# Substitutions in an antibody Fv directed at ribosomal protein L7ae

The target was 50S ribosomal protein L7ae from an unclassified Sulfurihydrogenibium.

Target sequence: MDLEAEKKVVSLLQFAYKSGKLRFGYENLHKLKGRYFLILAKDLSGNTKKNILKLNKFEIYFFKNKQELGKIFGKNNVGVIAVLEDNLGREIKRFLKG

Starting Fv, with heavy (HC) and light (LC) chains each numbered sequentially: VH: EVKLEESGGGLVQPGGSMKLSCAASGFTFSDYSMDWVRQSPEKGLEWVAEIKDKTFGYAIHYAESVKGRFTVSRDDSKSSVYLQMNSLRAEDTGIYYCSGAYYEYWGQGTLVTVSA VL: QVVLTQSPGIMSASPGEKVTITCSASSSVNAMYWFQQKPGTSPKLWIYSTSILESGVPARFRGSGSGTSYSLTISRMEAEDAATYYCQQNSLDSATFGGGTKLEIK

The predicted pose of the binder on its target:
Amino acid sequence: MDLEAEKKVVSLLQFAYKSGKLRFGYENLHKLKGRYFLILAKDLSGNTKKNILKLNKFEIYFFKNKQELGKIFGKNNVGVIAVLEDNLGREIKRFLKG
Amino acid sequence: EVKLEESGGGLVQPGGSMKLSCAASGFTFSDYSMDWVRQSPEKGLEWVAEIKDKTFGYAIHYAESVKGRFTVSRDDSKSSVYLQMNSLRAEDTGIYYCSGAYYEYWGQGTLVTVSA
Amino acid sequence: QVVLTQSPGIMSASPGEKVTITCSASSSVNAMYWFQQKPGTSPKLWIYSTSILESGVPARFRGSGSGTSYSLTISRMEAEDAATYYCQQNSLDSATFGGGTKLEIK
């Protein structure tokens, strides 16, 4: 992923956050209503990553580390982001694909 | 060494009841959801029920074919999951497996035969 | 409820042949499990999250697909790969299995 695509993903994620289109944390994945895909931090622990992937419920994209993701949203570490797959979410996914 | 061991299967008449047990060891049972899956020559593999761990509020889901007749439960202090089966039908005949940690672990299965 | 249709139901392959088993979903799903089962044994998780091989699964196996079309591919058939393969989805709160594909060695 080039630097320009990375900047667009960050900007779109910030907009999605302000619009209430994101959910955070592994513990909230079972509560999701609607169609979501996941963004996982690249430094997510091996066990947490394995457990999420073994849920077998989501398309998965890896982006940045936990500290970097947290900074995007004014939070501490962020490991797991569920993104609502509306028009904005599909645009985010398009840039994550490259 | 992870082990899952099902028990409680056998012969039962249509309309009868039976309770299956699955004892787990070798992993942190309370951290993982547990599933019941059955298998028959006629239908192949068929998912029956899921009970999630505490992180997911012990949420329970059933296949439509067993809803209202079967009850799944778990006891984390005994590392065990159970399947209470009521109003049994011939179509419930099969090998019943318990499976854990998102299908990473499987028991050997216990045979349930529903026959007049 | 999502119906999974596997094709073929039964097939044979010689050692070294490429094998492709397909799994078609009646509506779009997000990911696919694959299981291997040999006679007299429990199913084994083989592939999860569409394309990730379970620990101990040979690298000659590959999973792929999206939406309604998924496949398991063996790049070079080995005798030990003879088994029945099942796909399974749980994108909704009701999991379903495919009918299975019995893979035999010639």

All structures were computed, and every statement about binding is a prediction drawn from a modelled interface, not a measurement.

## Step 1: HC p.Tyr102Lys and LC p.Asn90Thr

These substitutions made the Fv less likely to bind, by the model, and the starting design remained the reference. In CDR-H3, Tyr102 had hydrogen-bonded to target Tyr26 and rested against Asn51, Lys54 and Leu55; lysine kept only the Lys54 and Leu55 contacts. In CDR-L3, Thr90 still bonded to the target backbone at Leu55 and added Asn56, but lost the bond to Lys57. Either loss could have been responsible.

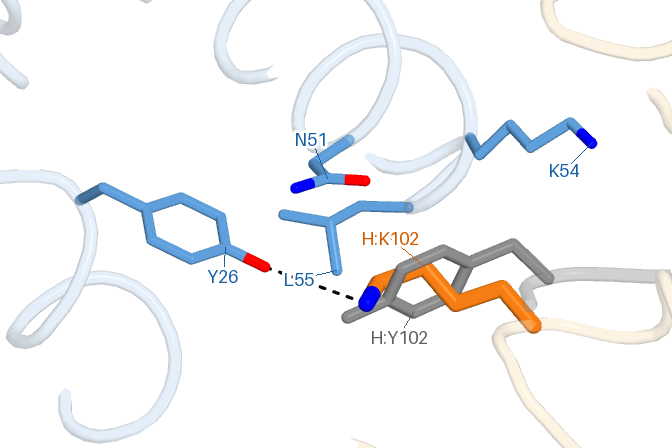
HC p.Tyr102Lys with target Tyr26, Asn51, Lys54 and Leu55, the old side chain in gray, the new in orange and target residues in blue. Here and below, any dashes link polar atoms that lie close in one sampled model; only those that persist from model to model count as bonds in the text.

## Step 2: LC p.Tyr33Asn and LC p.Ser91Ile

The predicted effect of this pair was neutral, and neither substitution was retained. Asn33 in CDR-L1 stayed against target Asn56 but lacked the tyrosine's hydrogen bond to the Lys54 backbone, while position 91 remained peripheral. LC Ser49 lost its bond to target Asn56 and LC Gln88 gained one. This exchange, with new packing on target Lys57 and Glu59, may have balanced the losses.

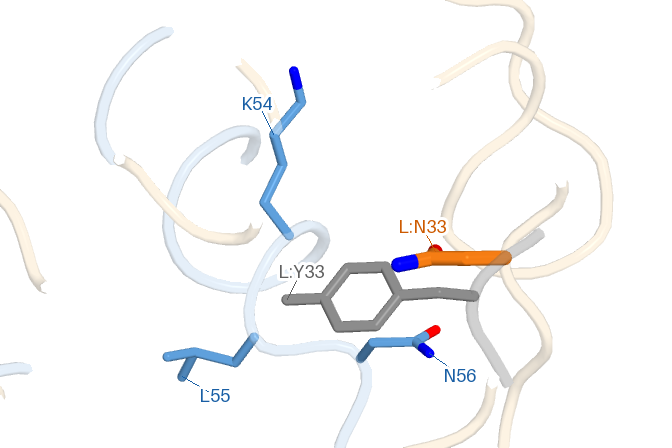
LC p.Tyr33Asn with target Lys54, Leu55 and Asn56.

## Step 3: LC p.Glu54Asp and LC p.Leu92Met

Binding became less likely, by the model, with these substitutions, and both were dropped. The shorter acid in CDR-L2 preserved the salt bridge to target Lys54. Met92 traded a backbone hydrogen bond to target Lys57 for packing on Lys57 and Phe58, and HC Glu104 lost its salt bridge to target Lys50. The added packing apparently did not repay these polar losses.

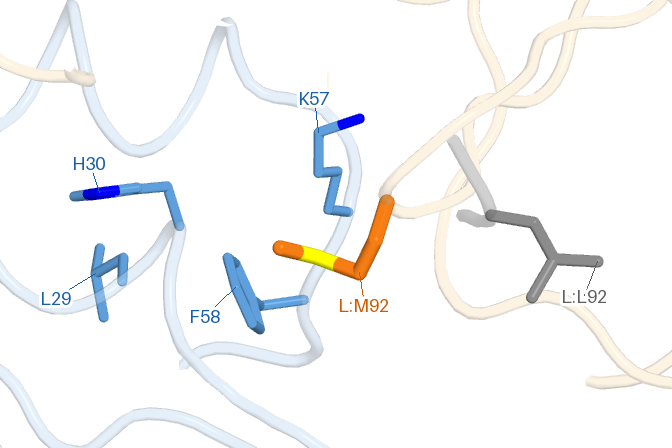
LC p.Leu92Met with target Leu29, His30, Lys57 and Phe58.

## Step 4: HC p.Phe56Asn and HC p.Tyr102Ile

This pair had a strongly negative predicted effect and was discarded. Phe56 in CDR-H2 had lain against target Tyr26, Glu27 and His30, beside the patch covered by HC Tyr102. The variant could not be placed reliably, so the removal of these neighbouring aromatic rings was only a plausible cause.

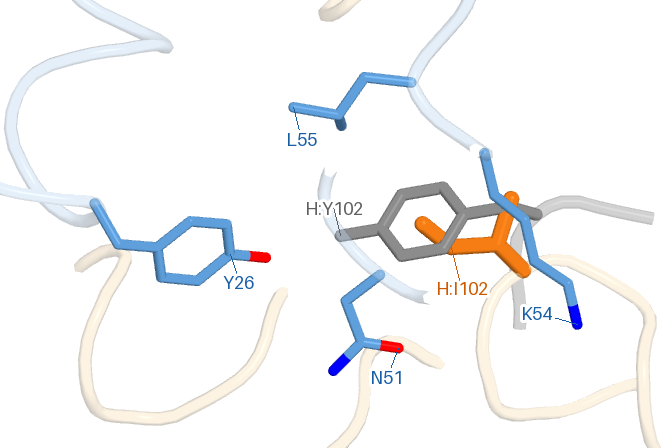
HC p.Tyr102Ile with target Tyr26, Asn51, Lys54 and Leu55.

## Step 5: LC p.Ile52Tyr

This substitution left the Fv far less likely to bind, by the model, and the reference stood. Ile52 in CDR-L2 had made a hydrophobic contact with target Leu53. No dependable complex emerged with tyrosine, and the contacts did not explain why it fared poorly in this background.

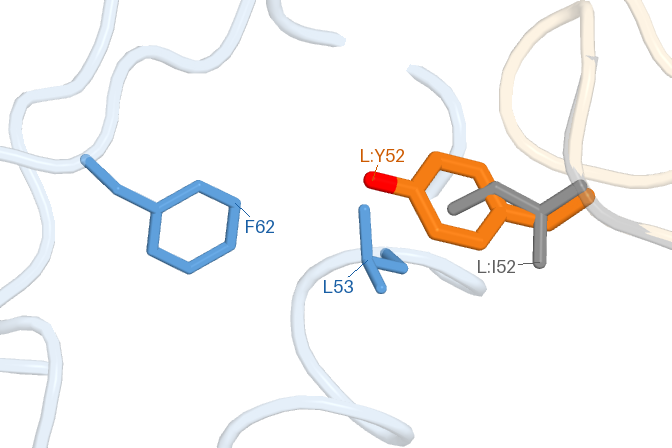
LC p.Ile52Tyr with target Leu53 and Phe62.

## Step 6: HC p.Tyr32Asn and LC p.Tyr48Arg

The predicted effect was strongly negative, and the pair was set aside. HC Tyr32 had only grazed target Asn51, whereas the framework residue LC Tyr48 had packed against target Leu53 and Lys54. Arginine would bring positive charge to a lysine-rich helix, a possible source of repulsion, but the pose was uncertain and neither substitution was tested alone.

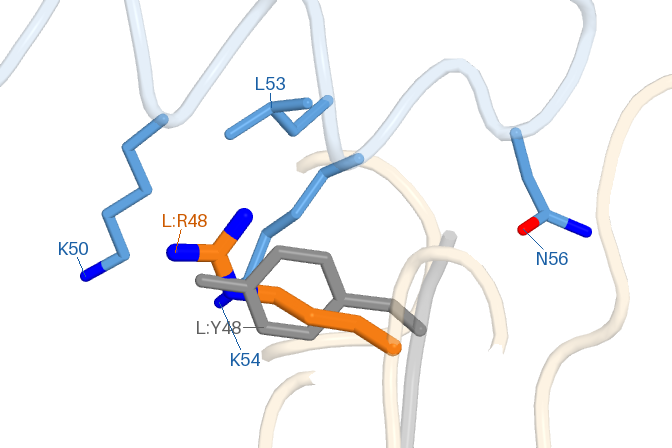
LC p.Tyr48Arg, overlaid on the earlier design's pose, with target Lys50, Leu53, Lys54 and Asn56.

## Step 7: LC p.Ala31Pro and LC p.Asp93Gln

By the model, this variant was much less likely to bind, and it was not kept. Ala31 had sat against target Asn56, and Asp93 had formed a salt bridge with target Lys57. Proline may have distorted CDR-L1, and glutamine removed the complementary charge; no trustworthy structure was available to distinguish these explanations.

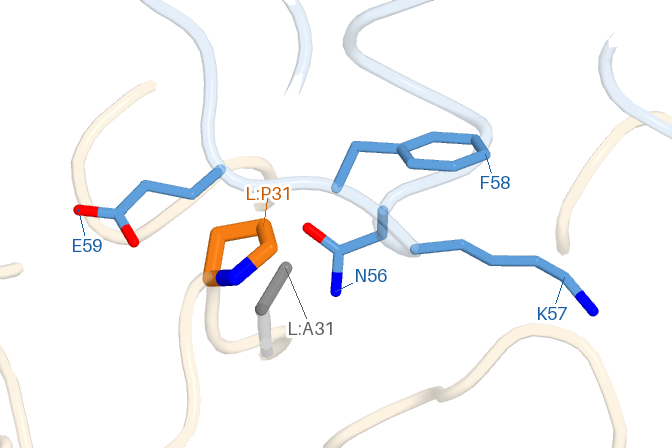
LC p.Ala31Pro with target Asn56, Lys57, Phe58 and Glu59.

## Step 8: LC p.Ser49Ile

Isoleucine here had a large negative predicted effect, leaving the reference unchanged. Ser49 in CDR-L2 had touched target Leu53 and hydrogen-bonded through its backbone to Asn56. The variant's placement was unresolved, but so close an approach suggested little room for a larger, branched side chain.

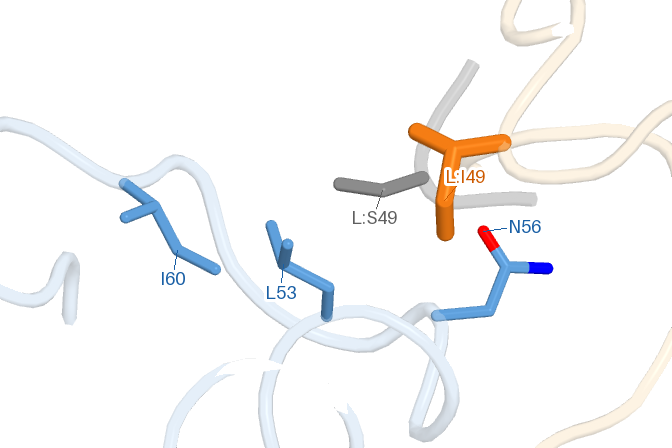
LC p.Ser49Ile with target Leu53, Asn56 and Ile60.

## Step 9: HC p.Glu104Tyr and LC p.Ser91Glu

Together these made binding far less likely, by the model, and were rejected. Glu104 in CDR-H3 had formed salt bridges with target Lys50 and Lys54, which a neutral tyrosine cannot do. LC Ser91 had merely brushed target Lys57. The lost charge was the more obvious suspect, although no reliable pose confirmed it.

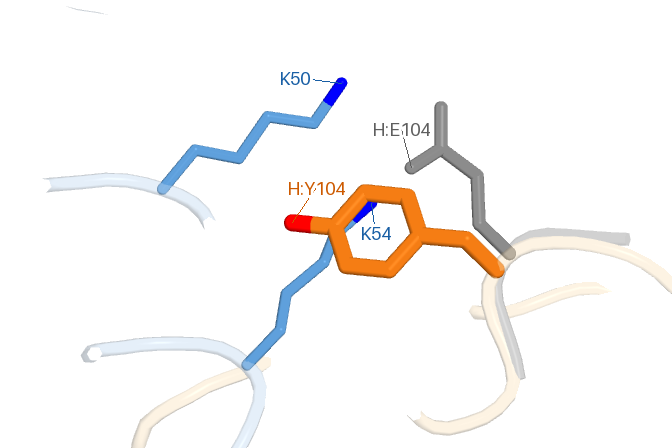
HC p.Glu104Tyr, overlaid on the earlier design's pose, with target Lys50 and Lys54.

## Step 10: HC p.Phe56Lys and HC p.Glu104Tyr

A strongly negative predicted effect excluded this pair, which yielded no credible complex. The substitutions removed the ring lying on target Tyr26, Glu27 and His30, and the acid serving Lys50 and Lys54. The recurrence of p.Glu104Tyr in a poor variant strengthened the case for the acid without isolating its role.

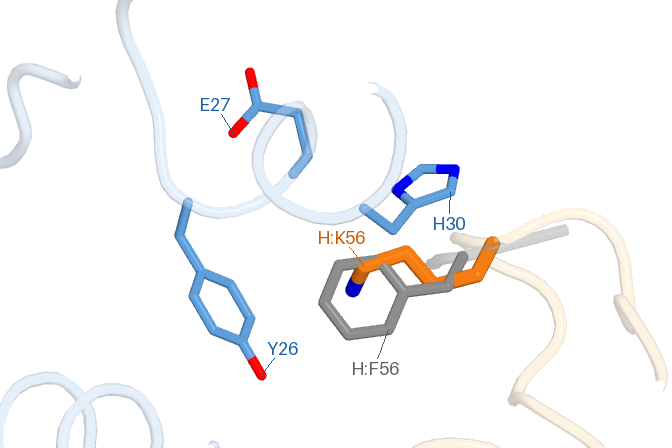
HC p.Phe56Lys, overlaid on the earlier design's pose, with target Tyr26, Glu27 and His30.

## Step 11: LC p.Ser94Thr

This substitution made the Fv more likely to bind, by the model, and the variant became the reference. Neither serine nor threonine contacted the target steadily, so direct contacts did not explain the gain. The added methyl group may have influenced the conformation of CDR-L3.

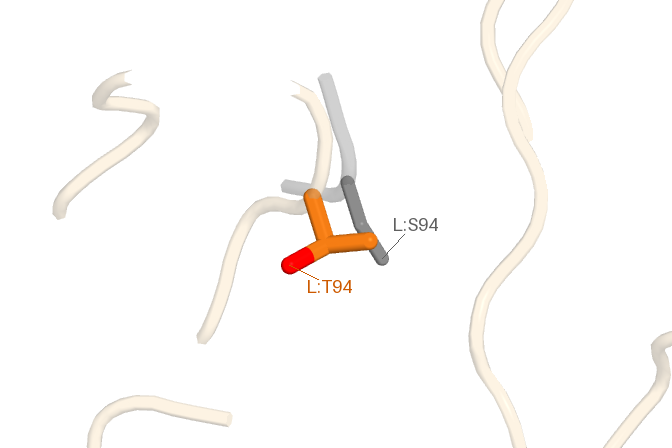
LC p.Ser94Thr, with no target residue near enough to be drawn.

## Step 12: HC p.Tyr102Ala

The predicted effect of alanine was strongly negative, and tyrosine was retained. In the new reference, Tyr102 packed on target Lys54 and Leu55 without its earlier hydrogen bond to Tyr26. Truncation left no well-defined complex, suggesting that the ring's broad packing surface mattered in itself.

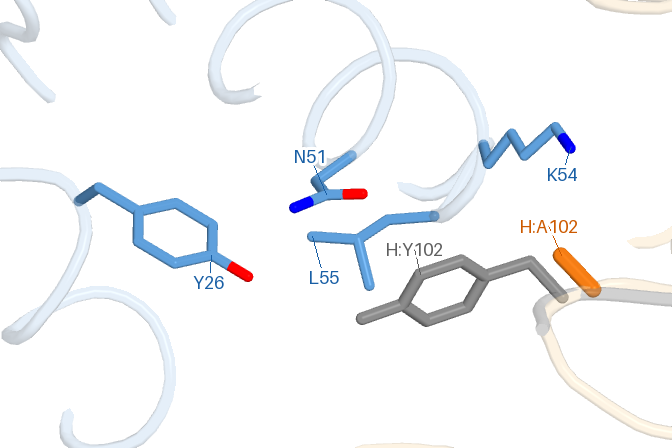
HC p.Tyr102Ala with target Tyr26, Asn51, Lys54 and Leu55.

## Step 13: LC p.Ser49Leu and LC p.Asn90Ile

With these substitutions the Fv was far less likely to bind, by the model, and neither was adopted. Asn90 had hydrogen-bonded to target Asn56 and the Leu55 backbone, and through its own backbone to Lys57. Isoleucine has no polar side chain for such a network, while leucine may have crowded position 49 beside target Leu53 and Asn56. The pose was too uncertain to apportion the effect.

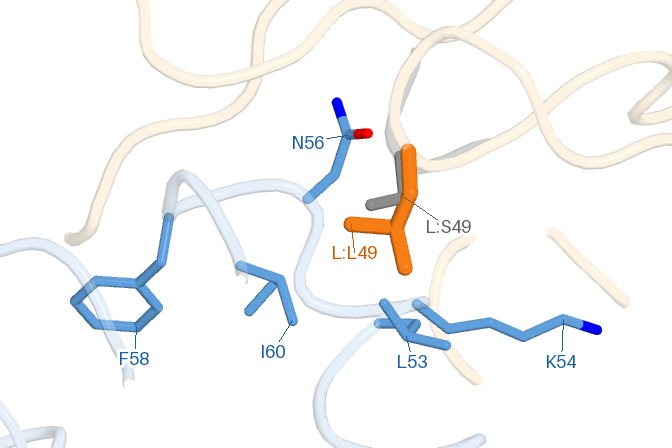
LC p.Ser49Leu, overlaid on the earlier design's pose, with target Leu53, Lys54, Asn56, Phe58 and Ile60.

## Step 14: HC p.Ser33Ala and HC p.Phe56Lys

The predicted effect was positive, and both substitutions entered the reference. Position 33 in CDR-H1 had no steady target contact before or after. Phe56 had packed on target Tyr26, His30 and Leu55, whereas lysine touched only His30, and HC Thr55 lost contact with Tyr26. These reduced contacts did not account for the gain, but the ring was evidently dispensable here, which pointed further toward p.Glu104Tyr as the liability in step 10.

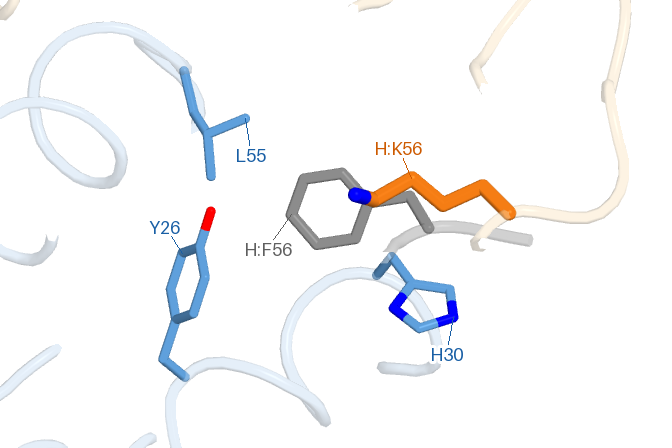
HC p.Phe56Lys with target Tyr26, His30 and Leu55.

## Step 15: LC p.Ile52Tyr and LC p.Leu92Gly

Binding was more likely, by the model, with this pair, which was carried forward. Ile52 had by then only skimmed target Leu53, and tyrosine packed against it. Gly92 made a backbone hydrogen bond to target Lys57, which leucine had scarcely reached in the reference; glycine's flexibility may have allowed this. Since p.Ile52Tyr alone had fared poorly in step 5, its effect appeared to depend on p.Leu92Gly or the intervening substitutions.

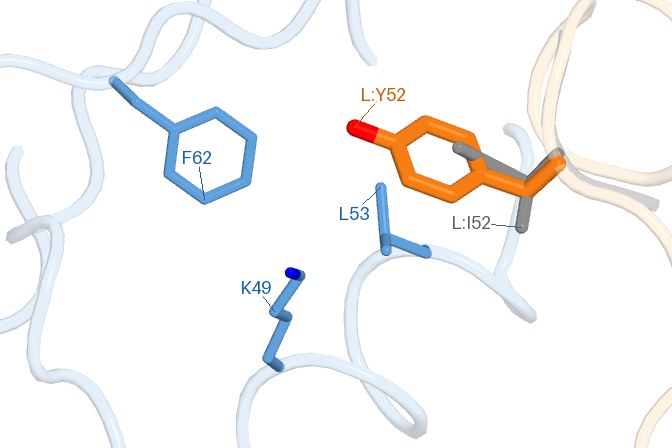
LC p.Ile52Tyr with target Lys49, Leu53 and Phe62.

## Step 16: HC p.Tyr102Leu

Leucine had a strongly negative predicted effect, and the reference was unchanged. Tyr102 had still been packing on target Lys54 and Leu55, and the variant found no reliable placement. Together with the lysine, isoleucine and alanine variants, this suggested that the site preferred a broad aromatic ring to an aliphatic chain.

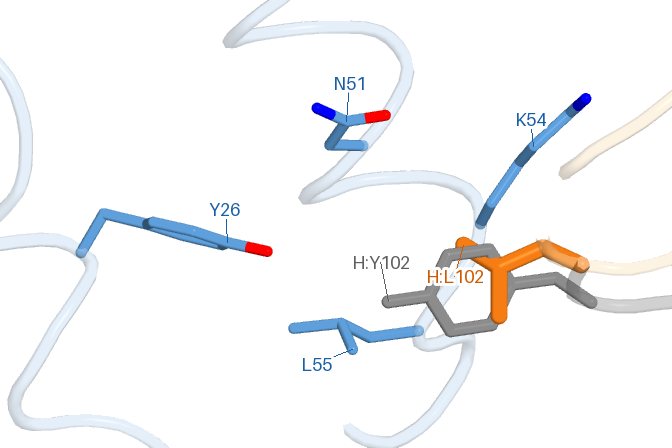
HC p.Tyr102Leu with target Tyr26, Asn51, Lys54 and Leu55.

## The final design and the preferences of the target

The best design was that of step 15, combining HC p.Ser33Ala and p.Phe56Lys with LC p.Ile52Tyr, p.Leu92Gly and p.Ser94Thr. It had a confidently modelled interface and was far more likely to bind, by the model, than the starting Fv.

Final sequences: VH: EVKLEESGGGLVQPGGSMKLSCAASGFTFSDYAMDWVRQSPEKGLEWVAEIKDKTKGYAIHYAESVKGRFTVSRDDSKSSVYLQMNSLRAEDTGIYYCSGAYYEYWGQGTLVTVSA VL: QVVLTQSPGIMSASPGEKVTITCSASSSVNAMYWFQQKPGTSPKLWIYSTSYLESGVPARFRGSGSGTSYSLTISRMEAEDAATYYCQQNSGDTATFGGGTKLEIK

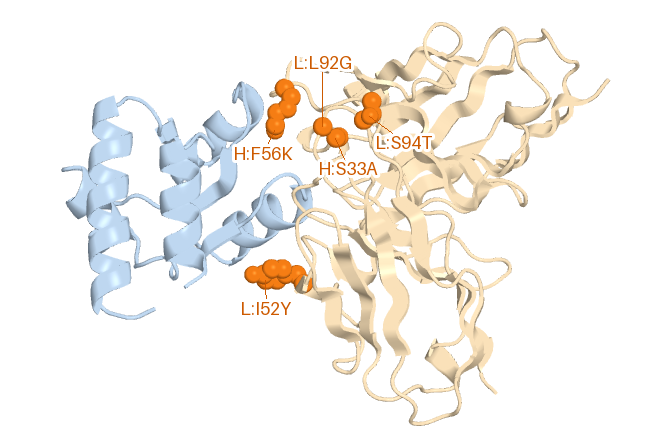
The final complex, with the target in pale blue, the binder in pale orange and side chains that differ from the start as orange spheres.

On the target helix bearing Lys50, Leu53, Lys54 and Leu55, the predictions favored acids combined with aromatic packing. HC Glu104 and LC Glu54 supplied the salt bridges, while HC Tyr102 and LC Tyr48 covered the leucines and the aliphatic stem of Lys54. The support was strongest for HC Tyr102, which was twice replaced in isolation.

At the adjoining target loop, Asn56 to Phe58, the predictions favored hydrogen-bonding partners and small residues: asparagines at LC 30 and 90, serine at LC 49, alanine at LC 31 and, in the final combination, glycine at LC 92. The periphery was more permissive, accepting lysine at HC 56, while tyrosine at LC 52 suited only the later background.

The changes to avoid, by the model, were loss of the ring at HC 102 and hydrophobic bulk at LC 49. Paired substitutions argued more tentatively against removing the acid at HC 104, replacing LC Asn90, or introducing arginine at LC 48 or proline at LC 31.